# A nanobody against CcgAII, swap by swap

The starting design is a nanobody (VHH) that sits against the CcgAII protein of Enterobacterales mainly through its CDR2 loop. All structures and binding effects here are computed, not measured, and may be mistaken.

Target: MCEYHDYEIINKYRNIFSELSKTEQSRCGCVYEMYQRNLSTAIDGYLSELTQEDKRKVIQLARAEFDYISPEEITEAIRQNQEDGYCSHGLDPNCCPLGCGDI

Starting nanobody: QVQLVETGGGLVQAGGSLRLSCAASGRTSDIIVMAWFRQAPGTEREFVALIAGHVFTQYADSVKGRFVISRDNDKNMAYLQMNSLKSEDTAIYYCGAARTGPSSIEVTEGDYDYWGQGTQVTVSS

Modelled complex:
Amino acid sequence: MCEYHDYEIINKYRNIFSELSKTEQSRCGCVYEMYQRNLSTAIDGYLSELTQEDKRKVIQLARAEFDYISPEEITEAIRQNQEDGYCSHGLDPNCCPLGCGDI
Amino acid sequence: QVQLVETGGGLVQAGGSLRLSCAASGRTSDIIVMAWFRQAPGTEREFVALIAGHVFTQYADSVKGRFVISRDNDKNMAYLQMNSLKSEDTAIYYCGAARTGPSSIEVTEGDYDYWGQGTQVTVSS
């Protein structure tokens, strides 16, 4: 009984996240860290609509197949980049395609 | 400490296909990026394709639409499916791996921490 519900909800969100992944990859160009953050943020929007039971299962899918990182992990990654002298996008500010170090 | 071993190279006629495999062993759990580069005689090593995480890919313009990179993280394998091969694709193909994702606009061999020994691909006309 629960196994069929779990199967249906996982397939639904796999399809949704697959389309989100295509969209975010086209937006982010060649910057993997921005792709990962943007996709994870979009996934968080869908997690908010789920029951806690379904959310846990969909988070497992997102981590296993879509490189999902939590908001807390994103915050820590940004802090680490700043400590290492990179821009918030994880790149050398002078080489960032988003222009973080342009003068 | 990671070792990379490429397989699947060989001789193929123009228009044909080959599939390259790269097996990673050792401390592989934190490898973020796997990539293929190639080097023809008298040239510098050239980027071909990368895959970061599960699904993020990039390709050199010269191979877009003809080559497909994929990855099996459970088996620590990366694959390069090469279709519609041309004589210009003749080269030694190298697998590379990195613990961090691409950090610049240019994808260069300096971005990679580990390399395989290479496998020869020869495309005859």

Numbering is sequential along each chain, not by an antibody scheme. In CDR2, F56 packs against target Q25, C30, Y32 and Y35, while H54 lies along target A64, E65 and D67. The T57 backbone hydrogen-bonds to target Q25, and Q58 rests on target C30. Both A52 and the CDR1 residue I32 lean on target Y32.

## G53A + H54N

In CDR2, G53 grazes target Y32 and D67, and H54 hydrogen-bonds to target D67 and the A64 backbone. The design ranks lower than the start and is dropped. It has no reliable pose, so any explanation is tentative: asparagine may not reproduce histidine's bonds, or alanine may disturb the loop.

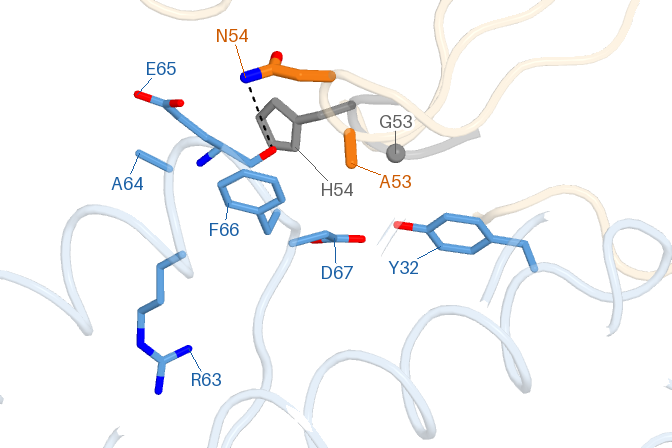
H54N and G53A near target Y32, A64, E65 and D67, with old side chains gray, new ones orange and target residues blue. The close-ups each come from a single predicted structure, whose polar contacts are dashed; only those that persist from model to model count as bonds in the text.

## G53Q + I105P

G53 changes along with CDR3's I105, which brushes target C30. The predicted effect is neutral, and the starting design stays. Q53 packs on target Y32 and D67, P105 settles on target C30, and binder P102 gains packing and a backbone hydrogen bond with target Y32. The added contacts bring no evident benefit.

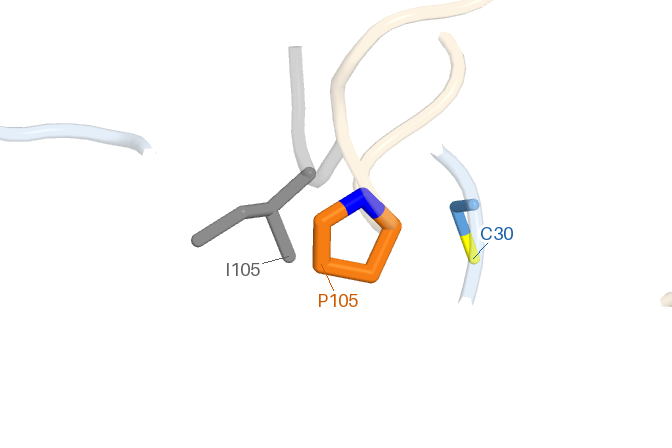
I105P beside target C30, with the old binder overlaid on the new pose.

## G53K + F56Y

Lysine replaces G53, and a hydroxyl is added to F56, the ring lying among target Q25, C30, Y32 and Y35. This design underperforms in silico and is set aside. No convincing pose emerges. The hydroxyl may be awkward to bury, though the lysine could equally be responsible.

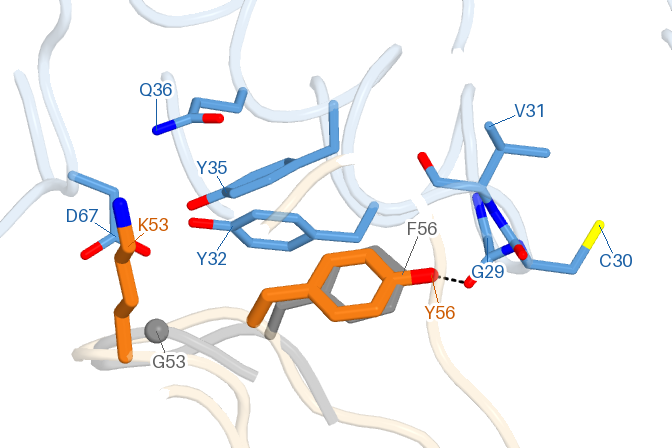
F56Y and G53K with target C30, Y32, Y35 and D67.

## A52V + V55R

A52 packs on target Y32, while V55 only skims target S21, Q25, Y35, E65 and D67. The pair is predicted to boost binding and becomes the best design so far. V52 keeps the Y32 contact, although binder I32 loses its own. R55 forms a salt bridge with target E65, hydrogen-bonds to that residue's backbone, packs on target F66 and bonds through its own backbone to target Q25. A long, positive side chain reaching an acidic partner probably explains the gain, but neither swap is tested alone.

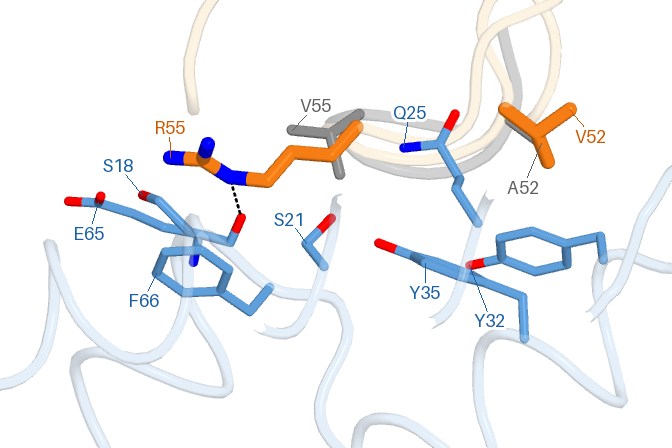
V55R and A52V with target Q25, Y32, E65 and F66.

## F56H + P102G

F56 now touches target V31 as well as its earlier partners, and CDR3's P102 lies at the edge of target E33. The predicted effect is strongly negative, and the swaps are discarded. The model finds no dependable pose. A smaller, polar ring may suit this largely hydrophobic patch poorly, and glycine may loosen CDR3.

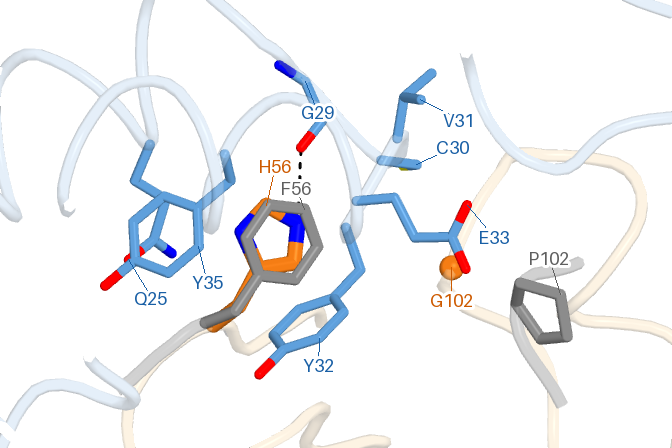
F56H and P102G with target Q25, C30, Y32, E33 and Y35.

## H54R + Q58R

H54 packs on target E65 and hydrogen-bonds to target A64 and D67, while Q58 rests on target C30. The design outperforms the best so far in silico and replaces it. R54 packs on target E65 and D67 and keeps the backbone bond to D67, but histidine's other hydrogen bonds are gone. R58 still lies on target C30. The contacts do not explain the gain, though extra positive charge near acidic residues plausibly helps.

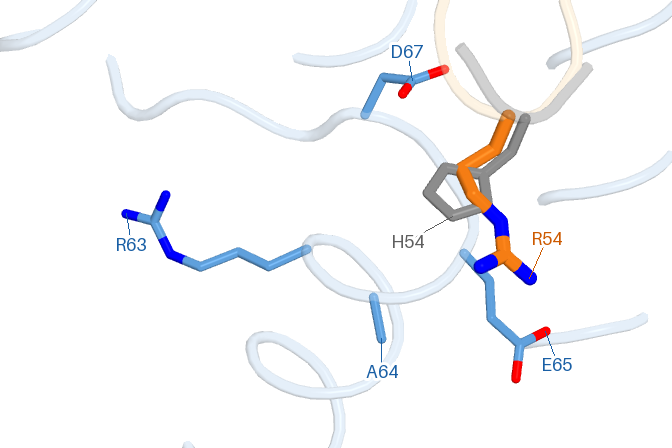
H54R beside target A64, E65 and D67.

## R54K + Y112I

R54 lies against target E65 and D67, whereas CDR3's Y112 has no lasting target contact. The pair is predicted to be neutral and is not adopted. K54 reproduces arginine's contacts, and I112 stays clear of the target. Either long, positive side chain seems to serve at position 54.

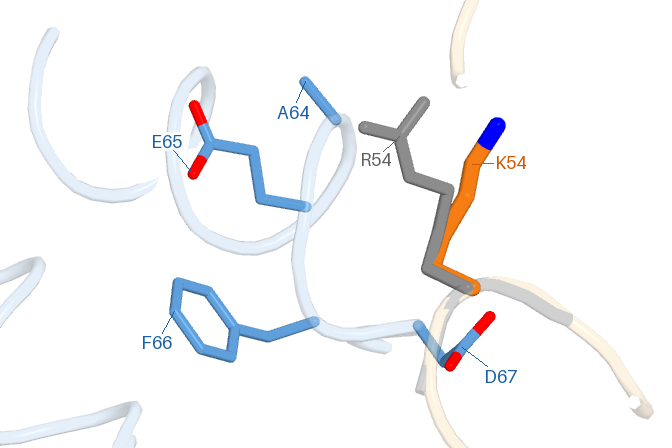
R54K beside target E65, F66 and D67.

## G53F + R54A

A ring replaces G53, close to target Y32, and R54 is cut back from target E65 and D67. The design ranks far lower and is dropped. It yields no trustworthy pose. Losing arginine's reach and charge is a plausible cause, as is crowding by the ring.

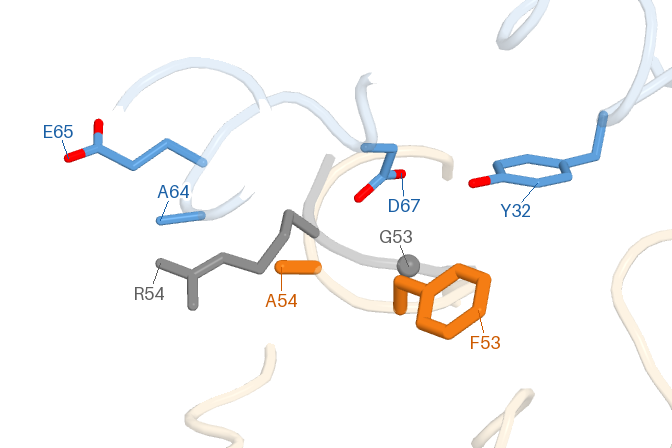
R54A and G53F with target Y32, E65 and D67.

## G53Y + R54N

The same positions, facing target Y32, E65 and D67, now take tyrosine and asparagine. These swaps are predicted to diminish binding sharply and are not kept. Y53 packs on target Y32 and D67, but N54 merely grazes target E65 and lacks the backbone bond to D67. The new packing apparently cannot replace that hold, and the ring may itself displace its neighbor.

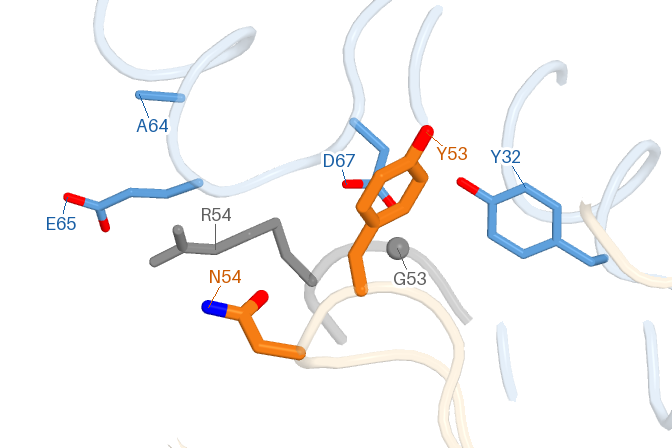
R54N and G53Y with target Y32, E65 and D67.

## R55F + F56G

R55 makes the salt bridge to target E65, and F56 fills the patch around target Y32 and Y35. The predicted effect is heavily negative, so both residues stay. No credible pose remains. The design probably suffers from giving up a charge pair and broad aromatic packing at once.

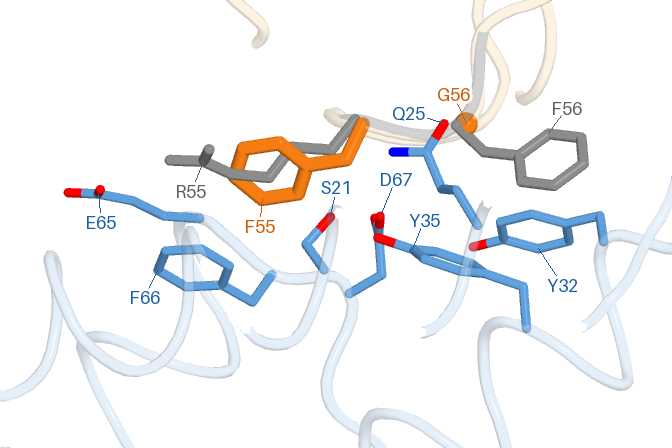
R55F and F56G near target Q25, Y32, Y35 and E65, with the designs superimposed.

## R55L + T57S

Leucine replaces R55, the partner of target E65 and F66, and serine replaces T57, whose backbone bonds to target Q25. The design underperforms badly in silico and is discarded. Its pose cannot be placed with confidence. Leucine offers neither charge nor side-chain hydrogen bonds, which may account for much of the loss.

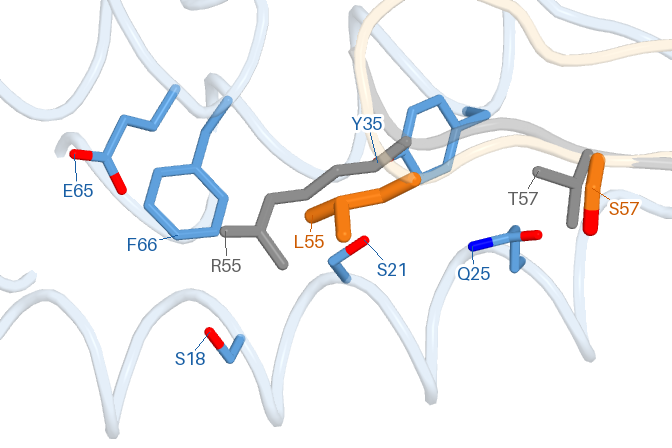
R55L and T57S with target Q25, E65 and F66.

## V52T + T57S

T57, bonded to target Q25, again becomes serine, this time with a swap at V52, which packs on target Y32. The pair is predicted to be deleterious and is left behind. Both contacts survive and binder R54 gains packing on target A64, so the contacts offer no explanation. Each swap removes a methyl group, perhaps weakening the loop's own packing. The milder loss with R55 intact suggests that R55L mattered in the previous design.

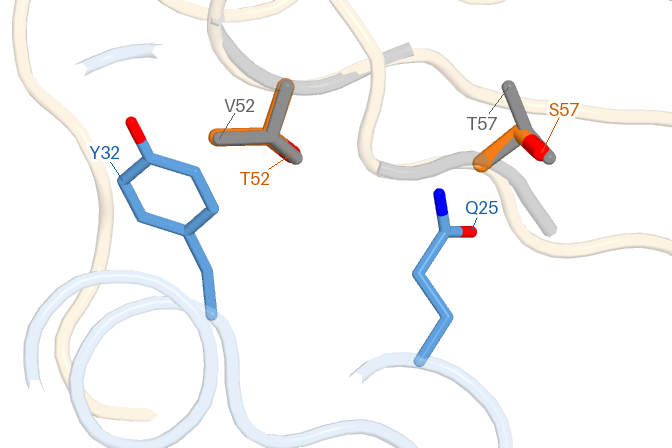
V52T and T57S with target Q25 and Y32.

## R58H + S104F

R58 packs on target C30, and CDR3's S104 just reaches target L91. This design ranks lower, and the best so far stands. F104 packs on target L91 and binder I105 gains a backbone hydrogen bond with target C30, but H58 only brushes C30. Lost reach and charge at position 58 may outweigh those gains, or bulk at 104 may be unwelcome.

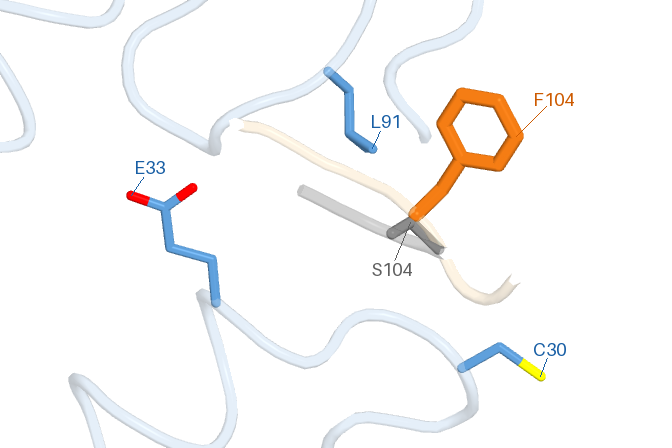
S104F with target C30, E33 and L91.

## R54F + T57E

R54 lies along target E65 and D67, and T57 bonds to target Q25. A large drop in binding is predicted, and neither swap is kept. E57 preserves the backbone bond, but F54 makes no lasting target contact. The loop loses a positive charge and gains a negative one, which probably suits this acidic region poorly.

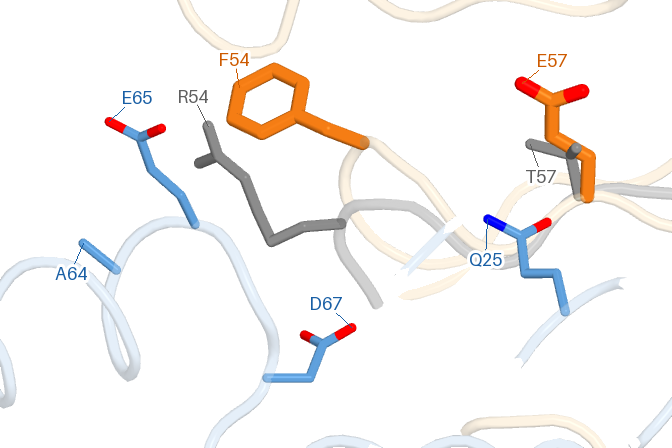
R54F and T57E with target Q25, E65 and D67.

## V33L + S104G

The binder's V33, in CDR1, has no stable target contact, and S104 lightly touches target L91. The pair is predicted to be beneficial and is carried forward. Neither new residue holds the target, yet binder R58 gains a hydrogen bond to the target Q25 backbone, and binder S103 pairs backbone to backbone with target Y32. The effect looks indirect: glycine may let CDR3 settle closer, or leucine may adjust the packing beneath the loops.

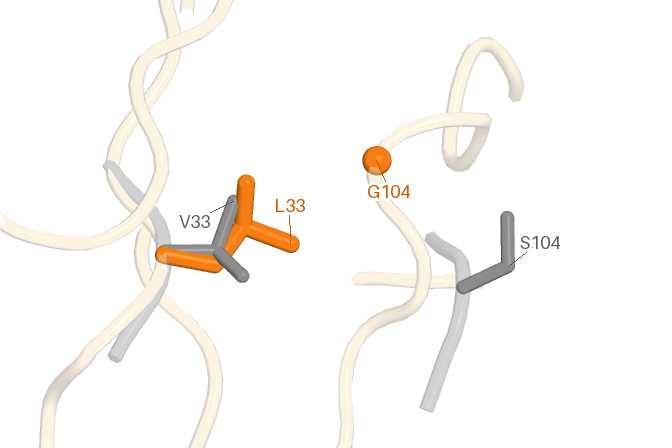
S104G and V33L, with the old binder overlaid on the new pose.

## S103L + D111E

In CDR3, S103 packs on target V31 and bonds to the target Y32 backbone, while D111 makes no steady contact. The design underperforms in silico and is not retained. L103 only skims target Y32, G90 and L91, and E111 remains out of contact. Binder R58 trades its hydrogen bonds to the target Q25 and C30 backbones for packing on C30. The bulkier leucine probably pushes CDR3 out of register.

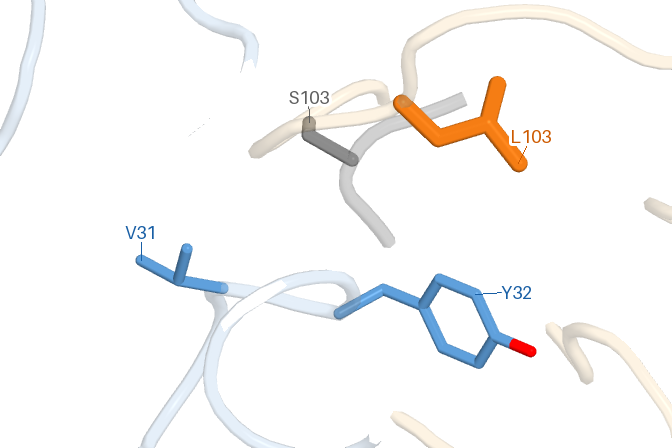
S103L beside target V31 and Y32.

## What CcgAII wants from a binder

The best design carries V33L + A52V + H54R + V55R + Q58R + S104G. It ranks far higher than the start, and its predicted interface is moderately confident.

Final nanobody: QVQLVETGGGLVQAGGSLRLSCAASGRTSDIILMAWFRQAPGTEREFVALIVGRRFTRYADSVKGRFVISRDNDKNMAYLQMNSLKSEDTAIYYCGAARTGPSGIEVTEGDYDYWGQGTQVTVSS

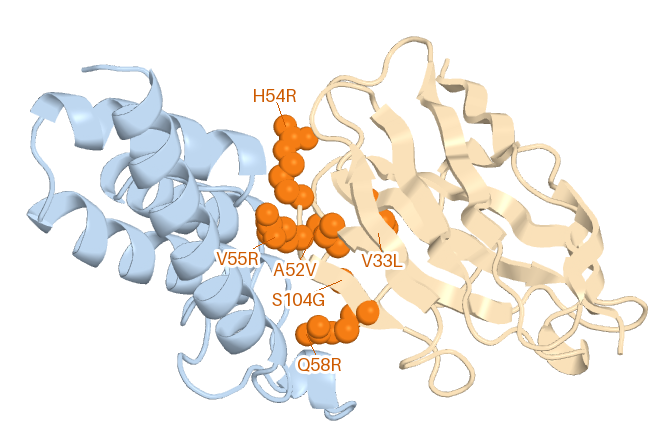
The final complex, with the target pale blue, the binder pale orange and side chains that differ from the start as orange spheres.

Because the swaps come in pairs, individual roles remain inferences. The predictions favor a positively charged CDR2 built around a hydrophobic ring. Binder position 54 suits arginine or lysine along target E65 and D67, and position 55 suits arginine, bridging to target E65. Phenylalanine at 56 covers target Q25, C30, V31, Y32 and Y35. Threonine at 57 hydrogen-bonds to target Q25, and arginine at 58 reaches the target Q25 and C30 backbones. Binder I32 and V52 supply nonpolar packing on target Y32, while small residues at 103 and 104 appear to let CDR3 pair with its backbone.

The predictions disfavor designs that remove the positive charge at 54, 55 or 58, replace F56 or T57, or add bulk at 103 or 104. Glycine is the cautious choice at 53, although glutamine appears tolerated. Extra packing there or in CDR3 does not by itself signal better predicted binding.